Researcher: The target is a GIY-YIG nuclease family protein from Eubacteriales.
Target sequence: MEWTLYLLKCADGSIYTGITKDLERRLRNHQEGKGAKYTRGRHPFSLHFTYKGLTYRQALQLEYIIRRLPHDKKEDLARYGTDYVLGLLTEK
Starting nanobody, numbered sequentially along the chain: QVQLQESGGGLVMTGGSLRLSCAVSGRTSGITIYAWFRQAPGKEREFVSGMNAGGSSKYSADSVKDRFTISRDKTKNTVYLQMNSLKPEDTAVYYCAALKASWTIVSRIPELYNYWGQGTQVTVSS

Computed backbone of the complex, before any changes:
């Protein structure tokens, strides 16, 4: 229950989706250019969305689902709220 | 332990300009990010513009980029929002916010900010 999903909005308007156990260190890596390959060369960033308190499996599931969302859905994610994110984690 | 006080709001005509000020006082060491948010009636608080405390990184919402500029005077410990080419859609209460963090990436998430001012009203008439 220690994983965080986060979204970064890049300078070109694209949205990077990541998961981490240490958001602060991960954000420092991104700002120093040591982050993901996708974000290389797309500075500056803004932190667009976070969701904390996930298990590793939940974080992986959310990362997969959210990466496949249309860009406009990713843009509006915070507006949809926690209930929307929890709905994406439906396991049956 | 950190106090933020906005000023400079008011009534302005479409196409006009205003400069908002946010006086920052108290235990300000450790603040890494300053930002402006706004809230129009019936809407949620939305990110407007932000910067790291050192001034090397600035980020503005798409709706105001090219028109609004955030800046900071370290000597006066004051954060500014220069608003040009104002539109009726910019009508809102504007809030100054500060975040103490170990990173300097500007955050668009209001819930992450530790300290908030009381807000200053900006009204843009046609």
The structures and the verdicts on binding both come from computation; none of it has been measured in a laboratory. The first candidate makes two replacements in CDR3, Ile105Arg and Leu112Gly. What happens?

Modeller: Predicted affinity falls sharply, so the starting design remains the current lead. In that design, Ile105 nestles against the target's Leu27, Gln31, Phe45 and Ser46, while Leu112 only grazes the target's Leu47. With both replacements in place, the prediction settles on no reliable placement, so no new contacts can be read. Arginine is larger than isoleucine and charged, which probably suits this mostly nonpolar contact poorly. Leu112Gly came along with it, so the blame can't be assigned for certain.

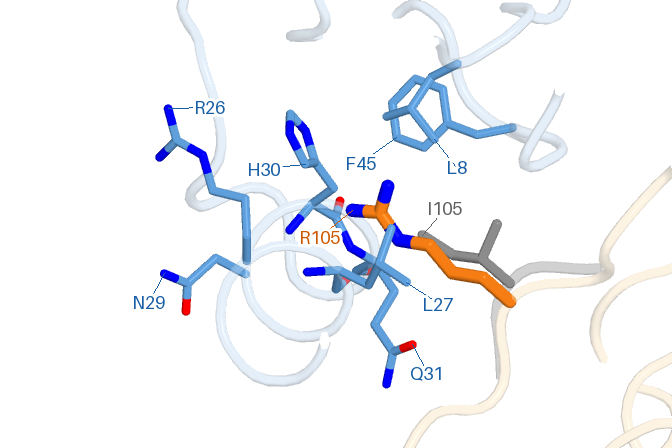
Close-up of Ile105Arg, laid onto the earlier design's pose, with the old side chain gray, the new one orange and target residues including Leu27, Gln31 and Phe45 blue. Dashes in these pictures mark polar contacts in a single prediction; some don't hold up in repeat predictions, and the text doesn't count them.

Researcher: The next candidate changes three CDR3 residues: Ser102Gln, Trp103Leu and Ser107Phe. How does it compare with the current lead?

Modeller: It does much worse: predicted affinity drops steeply, and none of the three is kept. Before the change, Ser102 hydrogen-bonds to the target's Glu24 and Arg28, Trp103 lies against the target's Glu24 and Leu27, and Ser107 makes slight contact with the target's Leu47. Afterwards the binding pose is too uncertain to interpret. One plausible cost is the loss of tryptophan's broad aromatic surface, but two small serines also became bulkier, and the candidate can't separate these effects.

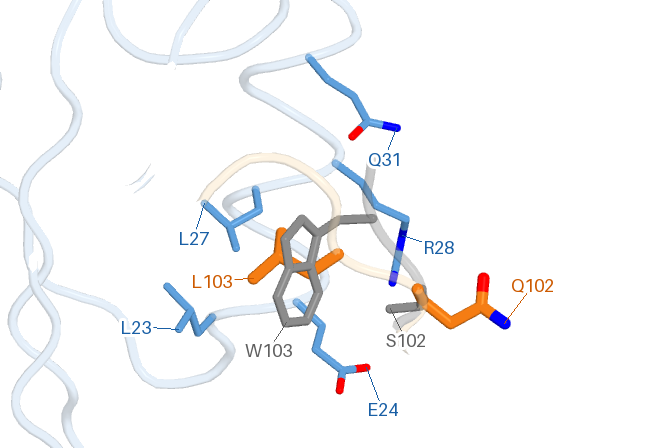
Close-up of Trp103Leu and Ser102Gln, laid onto the earlier design's pose, near the target's Glu24, Leu27, Arg28 and Gln31.

Researcher: Now a single replacement in CDR2, Tyr59His. Does a smaller aromatic ring work there?

Modeller: Predicted affinity rises, and Tyr59His is carried forward in a new current lead. The tyrosine packs on the target's Phe45 and Ser46. The histidine keeps both contacts, adds the target's Pro44, and its side chain hydrogen-bonds to the backbone of Phe45. Elsewhere, the binder's Arg108 gains a hydrogen bond to the target's Ser46. A likely reason for the gain is that histidine offers both a flat ring and a polar group to this stretch.

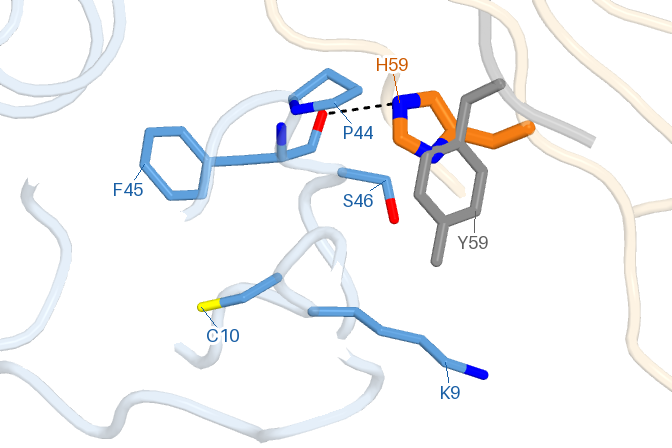
Close-up of Tyr59His beside the target's Pro44, Phe45 and Ser46.

Researcher: Keeping His59, the next candidate returns to CDR3 with Ser102Arg alone. What does the model say?

Modeller: Predicted affinity falls by a wide margin, and Ser102 stays. In the current lead this serine hydrogen-bonds to the target's Arg28 and rests against it. The arginine version yields no dependable pose. Arginine is much larger than serine and carries the same positive charge as the target's Arg28, so crowding and repulsion are both reasonable suspects.

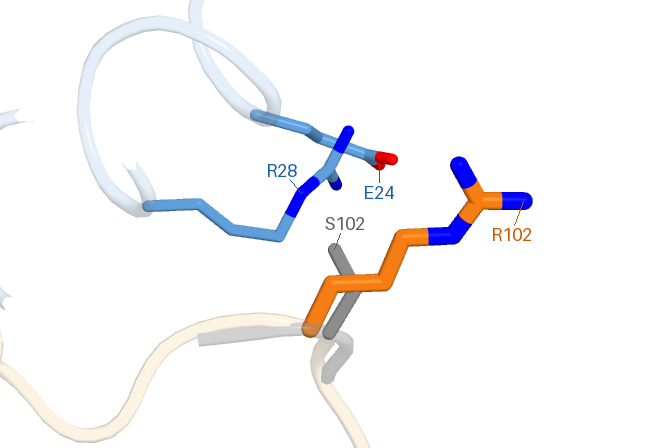
Close-up of Ser102Arg, laid onto the earlier design's pose, near the target's Glu24 and Arg28.

Researcher: Position 105 comes up again, this time as Ile105Phe with nothing else changed. Is a nonpolar residue enough?

Modeller: Not according to the prediction, where affinity again falls sharply. The current lead keeps Ile105, which touches the target's Leu27, Gln31, Phe45 and Ser46. With phenylalanine, the model can't place the binder with confidence. Because this replacement stands alone, the loss belongs to it. Phenylalanine is nonpolar but bigger than isoleucine, so the space here is probably limited, which would also fit the earlier arginine result.

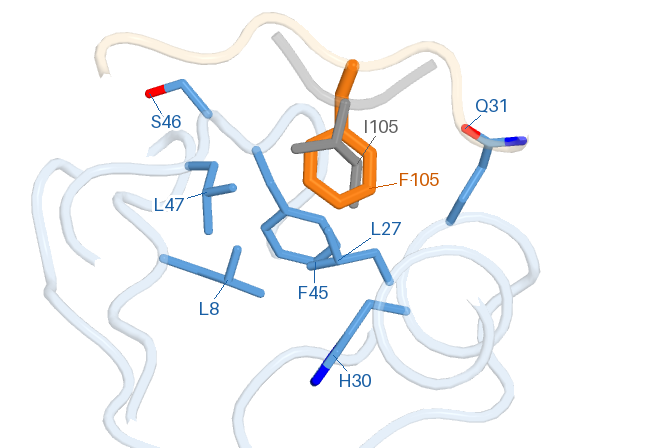
Close-up of Ile105Phe near target residues including Leu27, Gln31, Phe45 and Ser46.

Researcher: The next candidate combines Ser102Arg with two neighboring CDR3 replacements, Val106Thr and Ser107Pro. Does the company change anything?

Modeller: No rescue appears: predicted affinity falls far below that of the current lead, which is unchanged. There, Ser102 contacts the target's Arg28, Val106 pairs backbone to backbone with the target's Leu47, and Ser107 packs on that same leucine. No trustworthy arrangement emerges for the triple change. Ser102Arg was already harmful on its own, so it may account for the result, leaving Val106Thr and Ser107Pro without a verdict of their own.

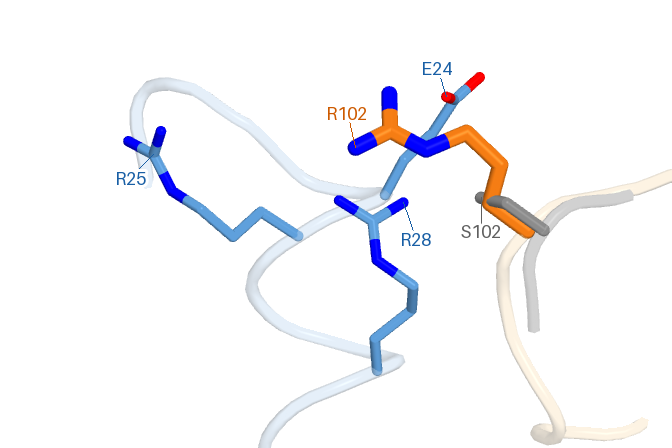
Close-up of Ser102Arg, laid onto the earlier design's pose, near the target's Glu24, Arg25 and Arg28.

Researcher: Ser107Lys is next, by itself. Can CDR3 take a long side chain there?

Modeller: The prediction says no, with a large fall in affinity. Ser107 remains in the current lead, where it sits against the target's Leu47. With lysine, the pose is no longer reliable enough to show what the new side chain touches. Lysine is far longer than serine, and the likeliest problem is simply that it needs more room than this spot provides.

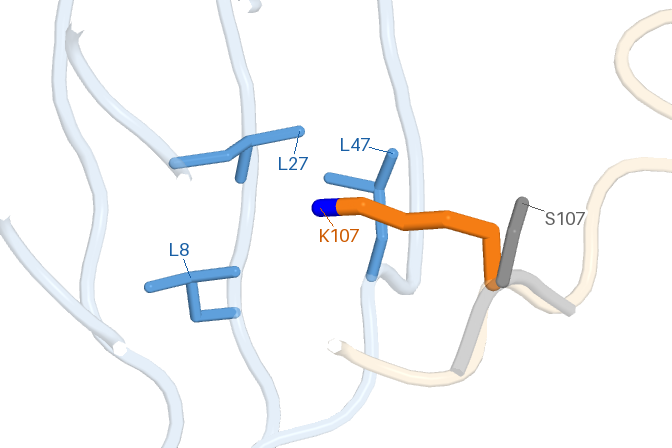
Close-up of Ser107Lys, laid onto the earlier design's pose, near the target's Leu8, Leu27 and Leu47.

Researcher: Two more CDR3 positions change together: Thr104His and Val106Phe. What is the outcome?

Modeller: Predicted affinity plunges, and both original residues stay. Thr104 hydrogen-bonds to the target's Gln31 through its backbone and also through its side chain. Val106 pairs with the backbone of the target's Leu47. Neither arrangement can be confirmed in the new candidate, whose pose is unclear. Both replacements add a sizeable ring, which may disturb this closely paired stretch, but the two can't be told apart.

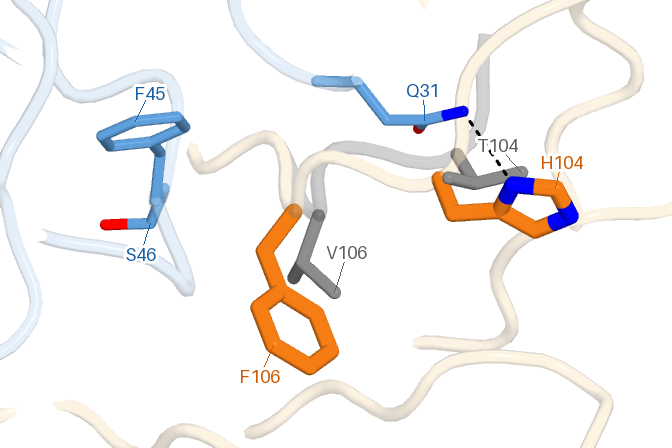
Close-up of Val106Phe and Thr104His near the target's Gln31, Phe45 and Ser46.

Researcher: Back to position 107, with Ser107Leu as the only change. It is uncharged, and its neighbor on the target is a leucine. Does that help?

Modeller: Predicted affinity still falls steeply, so Ser107 is retained. The serine's contact is with the target's Leu47, and a nonpolar partner looks sensible on paper, yet the model finds no convincing pose. Charge can't be the whole story at this position, since lysine and leucine both fail alone. What they share is being larger than serine, which makes size the better inference.

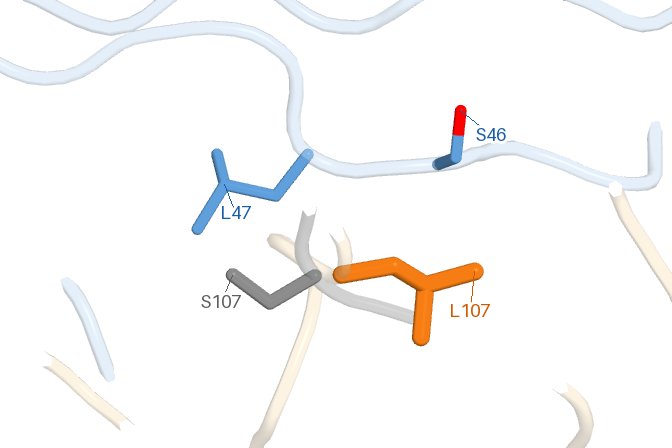
Close-up of Ser107Leu, laid onto the earlier design's pose, near the target's Ser46 and Leu47.

Researcher: The next candidate pairs Ser102Glu with Ile109Leu, both in CDR3. The first reverses the charge tried earlier at 102, and the second is a subtle change of shape. Where does it land?

Modeller: Well below the current lead, with a large predicted loss of affinity. Ser102 hydrogen-bonds to the target's Arg28 and packs on it, while Ile109 lies along the target's Leu47, His48, Phe49 and Thr50. The new pose is too doubtful to trace either set of contacts. Glutamate could attract Arg28, but it is bulkier than serine and would also be near the target's negatively charged Glu24. That may be the cost, though Ile109Leu could share it.

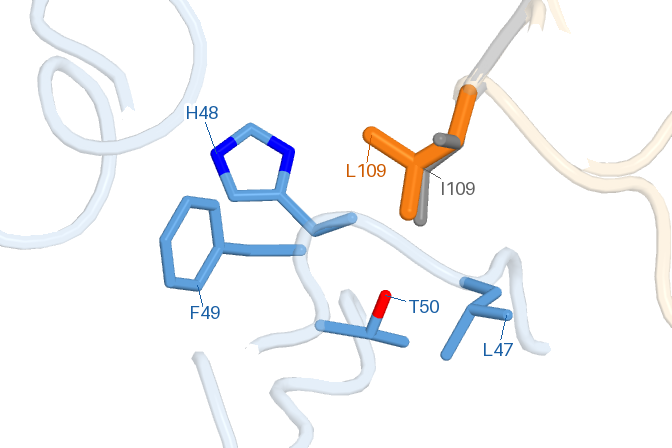
Close-up of Ile109Leu near the target's Leu47, His48, Phe49 and Thr50.

Researcher: Another CDR3 pair: Trp103Tyr and Thr104Ser. Both are fairly conservative. Which way does it go?

Modeller: Predicted affinity rises, and both replacements join His59 in the current lead. Trp103 packs on the target's Glu24 and Leu27; Tyr103 keeps those contacts and adds the target's Arg28. Ser104 preserves both of threonine's hydrogen bonds to the target's Gln31, one from the backbone and one from the side chain. Nearby, the backbone of Ser102 gains a hydrogen bond to the target's Glu24. The pair probably works because it keeps an aromatic ring at 103 and a hydroxyl at 104, but the gain can't be divided between them.

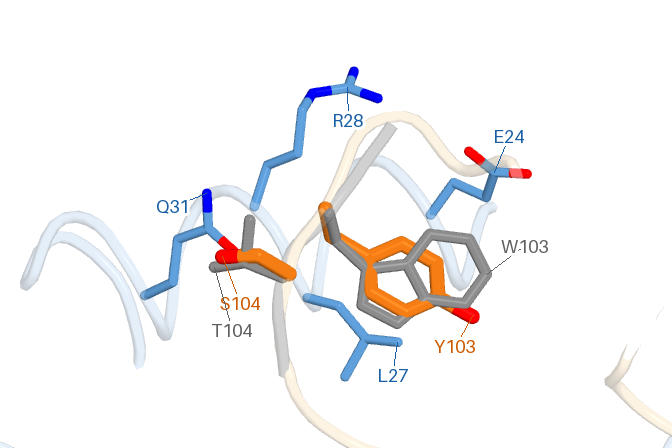
Close-up of Trp103Tyr and Thr104Ser near the target's Glu24, Leu27, Arg28 and Gln31.

Researcher: The next candidate spans two loops: His59Leu in CDR2, with Val106Ile and Ile109Tyr in CDR3. What becomes of it?

Modeller: Predicted affinity falls sharply, and the current lead stands. This time the contacts can be compared. His59 packs on the target's Pro44, Phe45 and Ser46 and hydrogen-bonds to the backbone of Phe45; Leu59 has only a faint touch on Ser46. Ile109 spans the target's Leu47 through Thr50, whereas Tyr109 reaches only Phe49. Ile106 keeps the backbone pairing with the target's Leu47, and the binder's Leu112 now packs on that leucine. The shrinking contacts at 59 and 109 are the likely cause, in unknown proportion.

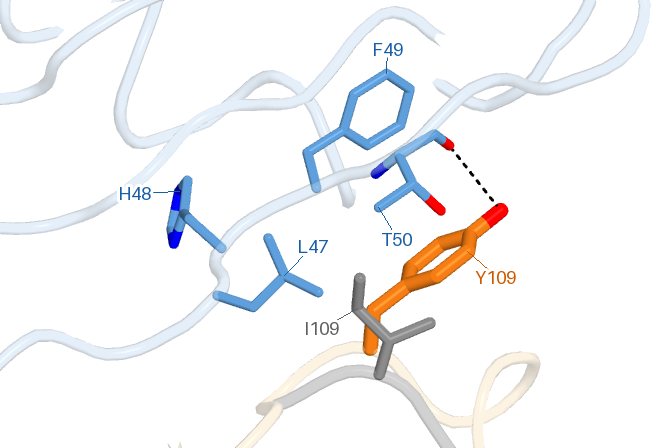
Close-up of Ile109Tyr near the target's Leu47, His48, Phe49 and Thr50.

Researcher: Next come His59Tyr in CDR2 and Ile109Gly and Leu112Glu in CDR3. Can a new charge at 112 offset the loss of a side chain at 109?

Modeller: Apparently not: predicted affinity falls, though less drastically than in the previous candidate. Tyr59 reproduces every contact His59 had. Glu112 packs on the target's Leu47, hydrogen-bonds to Thr50 and forms a salt bridge with Lys52, where Leu112 had only light contact with Leu47 and Lys52. Gly109, however, holds no lasting contact with the target. The empty space left by isoleucine probably outweighs the new polar contacts, although the three changes were never separated.

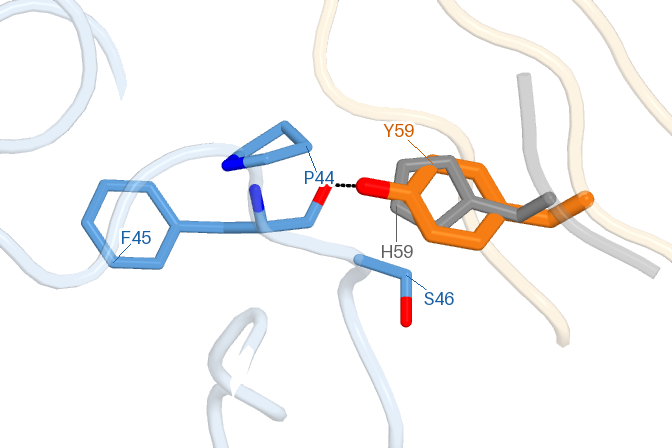
Close-up of His59Tyr near the target's Pro44, Phe45 and Ser46.

Researcher: His59Tyr appears again, now with Ser104Asn and Arg108Thr in CDR3. How does this combination fare?

Modeller: Predicted affinity rises, so all three are carried forward. Tyr59 shifts its contacts, leaving the target's Pro44 and Phe45 for a hydrogen bond to Lys9 and packing on Ser46 and His48. Asn104 keeps the backbone hydrogen bond to the target's Gln31 but loses the side-chain one. Arg108 had been close to the target's Lys9, a like charge, while bonding to Ser46. Thr108 keeps the backbone pairing with the target's Leu47, adds a side-chain hydrogen bond to that residue's backbone, and packs on His48. The side chain of Ser107 also gains a bond to the Leu47 backbone. Relief from the repulsion near Lys9 may contribute, but the credit belongs to the set.

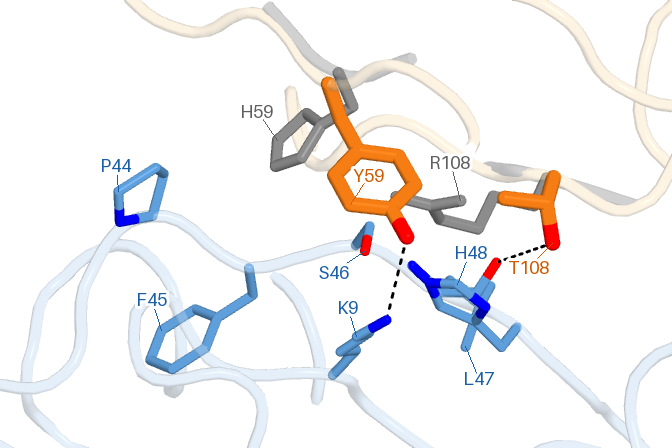
Close-up of His59Tyr and Arg108Thr near target residues including Lys9, Ser46, Leu47 and His48.

Researcher: The next candidate reaches into CDR1 with Thr32Asn, and adds Asn104Ser and Ile109Pro in CDR3. What is the verdict?

Modeller: A large predicted loss of affinity, leaving the current lead as it was. Thr32 has no stable contact with the target to begin with. Asn104 offers its backbone to the target's Gln31, and serine served at that position in an earlier lead. Ile109 covers the target's Leu47, His48, Phe49 and Thr50. The resulting pose is unreliable. Proline's rigid ring is a poor stand-in for isoleucine's side chain, so it is the leading suspect, not a proven cause.

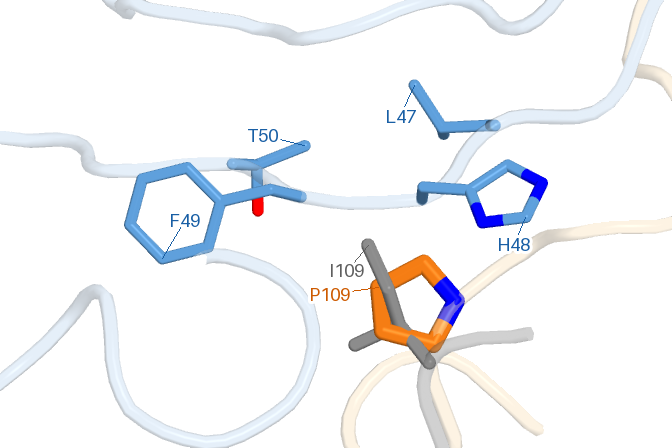
Close-up of Ile109Pro, laid onto the earlier design's pose, near the target's Leu47, His48, Phe49 and Thr50.

Researcher: Finally for position 109, Ile109Met alone. Methionine is nonpolar and similar in bulk. Is it interchangeable with isoleucine?

Modeller: Not quite; predicted affinity falls, and Ile109 stays. Met109 still packs on the target's His48, Phe49 and Thr50 but gives up Leu47. The binder's Ile105 picks up a contact with that leucine, which evidently doesn't make up the difference. Methionine is more flexible and lacks isoleucine's branching, so it may fit this surface less snugly.

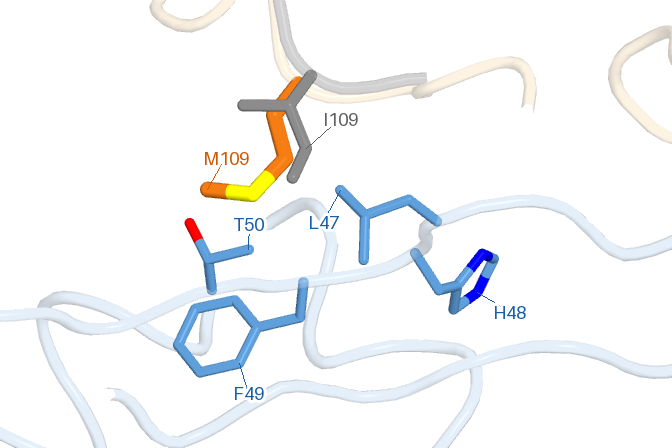
Close-up of Ile109Met near the target's Leu47, His48, Phe49 and Thr50.

Researcher: Which design is best overall, then?

Modeller: The current lead, the one that brought in Tyr59, Asn104 and Thr108. Position 59 is back to its original tyrosine, so the net changes from the start are Trp103Tyr, Thr104Asn and Arg108Thr. Its predicted affinity is far above the starting design's, and confidence in the modelled interface is moderate.
Final design: QVQLQESGGGLVMTGGSLRLSCAVSGRTSGITIYAWFRQAPGKEREFVSGMNAGGSSKYSADSVKDRFTISRDKTKNTVYLQMNSLKPEDTAVYYCAALKASYNIVSTIPELYNYWGQGTQVTVSS

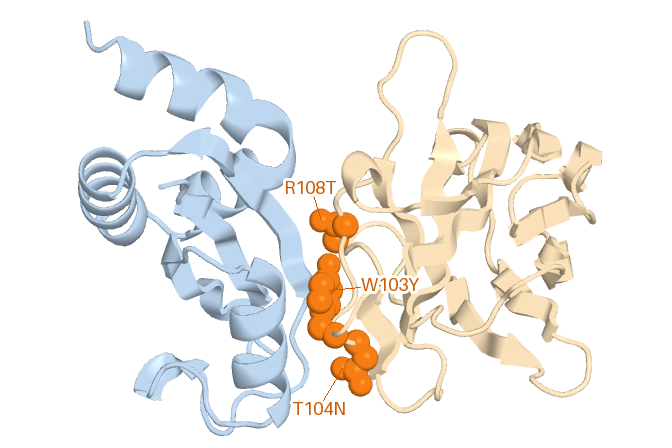
The whole final complex, with the target pale blue, the binder pale orange and the side chains that differ from the start shown as orange spheres.

Researcher: What does this target want from a binder?

Modeller: The predictions favor a CDR3 that runs closely along the target's Leu47 to Thr50 strand and reaches its Glu24 to Gln31 helix, with CDR2 supporting from the side.

At 109, they favor isoleucine: methionine alone is worse, and leucine, tyrosine, glycine and proline all appear in losing combinations. At 105, isoleucine again looks best, since phenylalanine alone is strongly unfavorable and arginine fails in company. Positions 102 and 107 seem to want small serines. Arginine at 102, and lysine or leucine at 107, each cause a large predicted loss alone.

Position 59 favors an aromatic residue that can also hydrogen-bond, either histidine or tyrosine; leucine loses most of the contact, though in a mixed candidate. At 103, tyrosine is the best supported choice, with its evidence tied to a change at 104. Position 104 accepts threonine, serine or asparagine, all of which keep the backbone bond to the target's Gln31. Valine at 106 is worth keeping for its backbone pairing with Leu47, but its alternatives were never tested alone. At 108, threonine is favored over arginine near the target's Lys9, again only as part of a set.

What to avoid, on these predictions, is bulk at 102, 105 and 107, and a lost or poorly matched side chain at 109. A new salt bridge at the edge, as at 112, shouldn't be expected to pay for a gap in the center.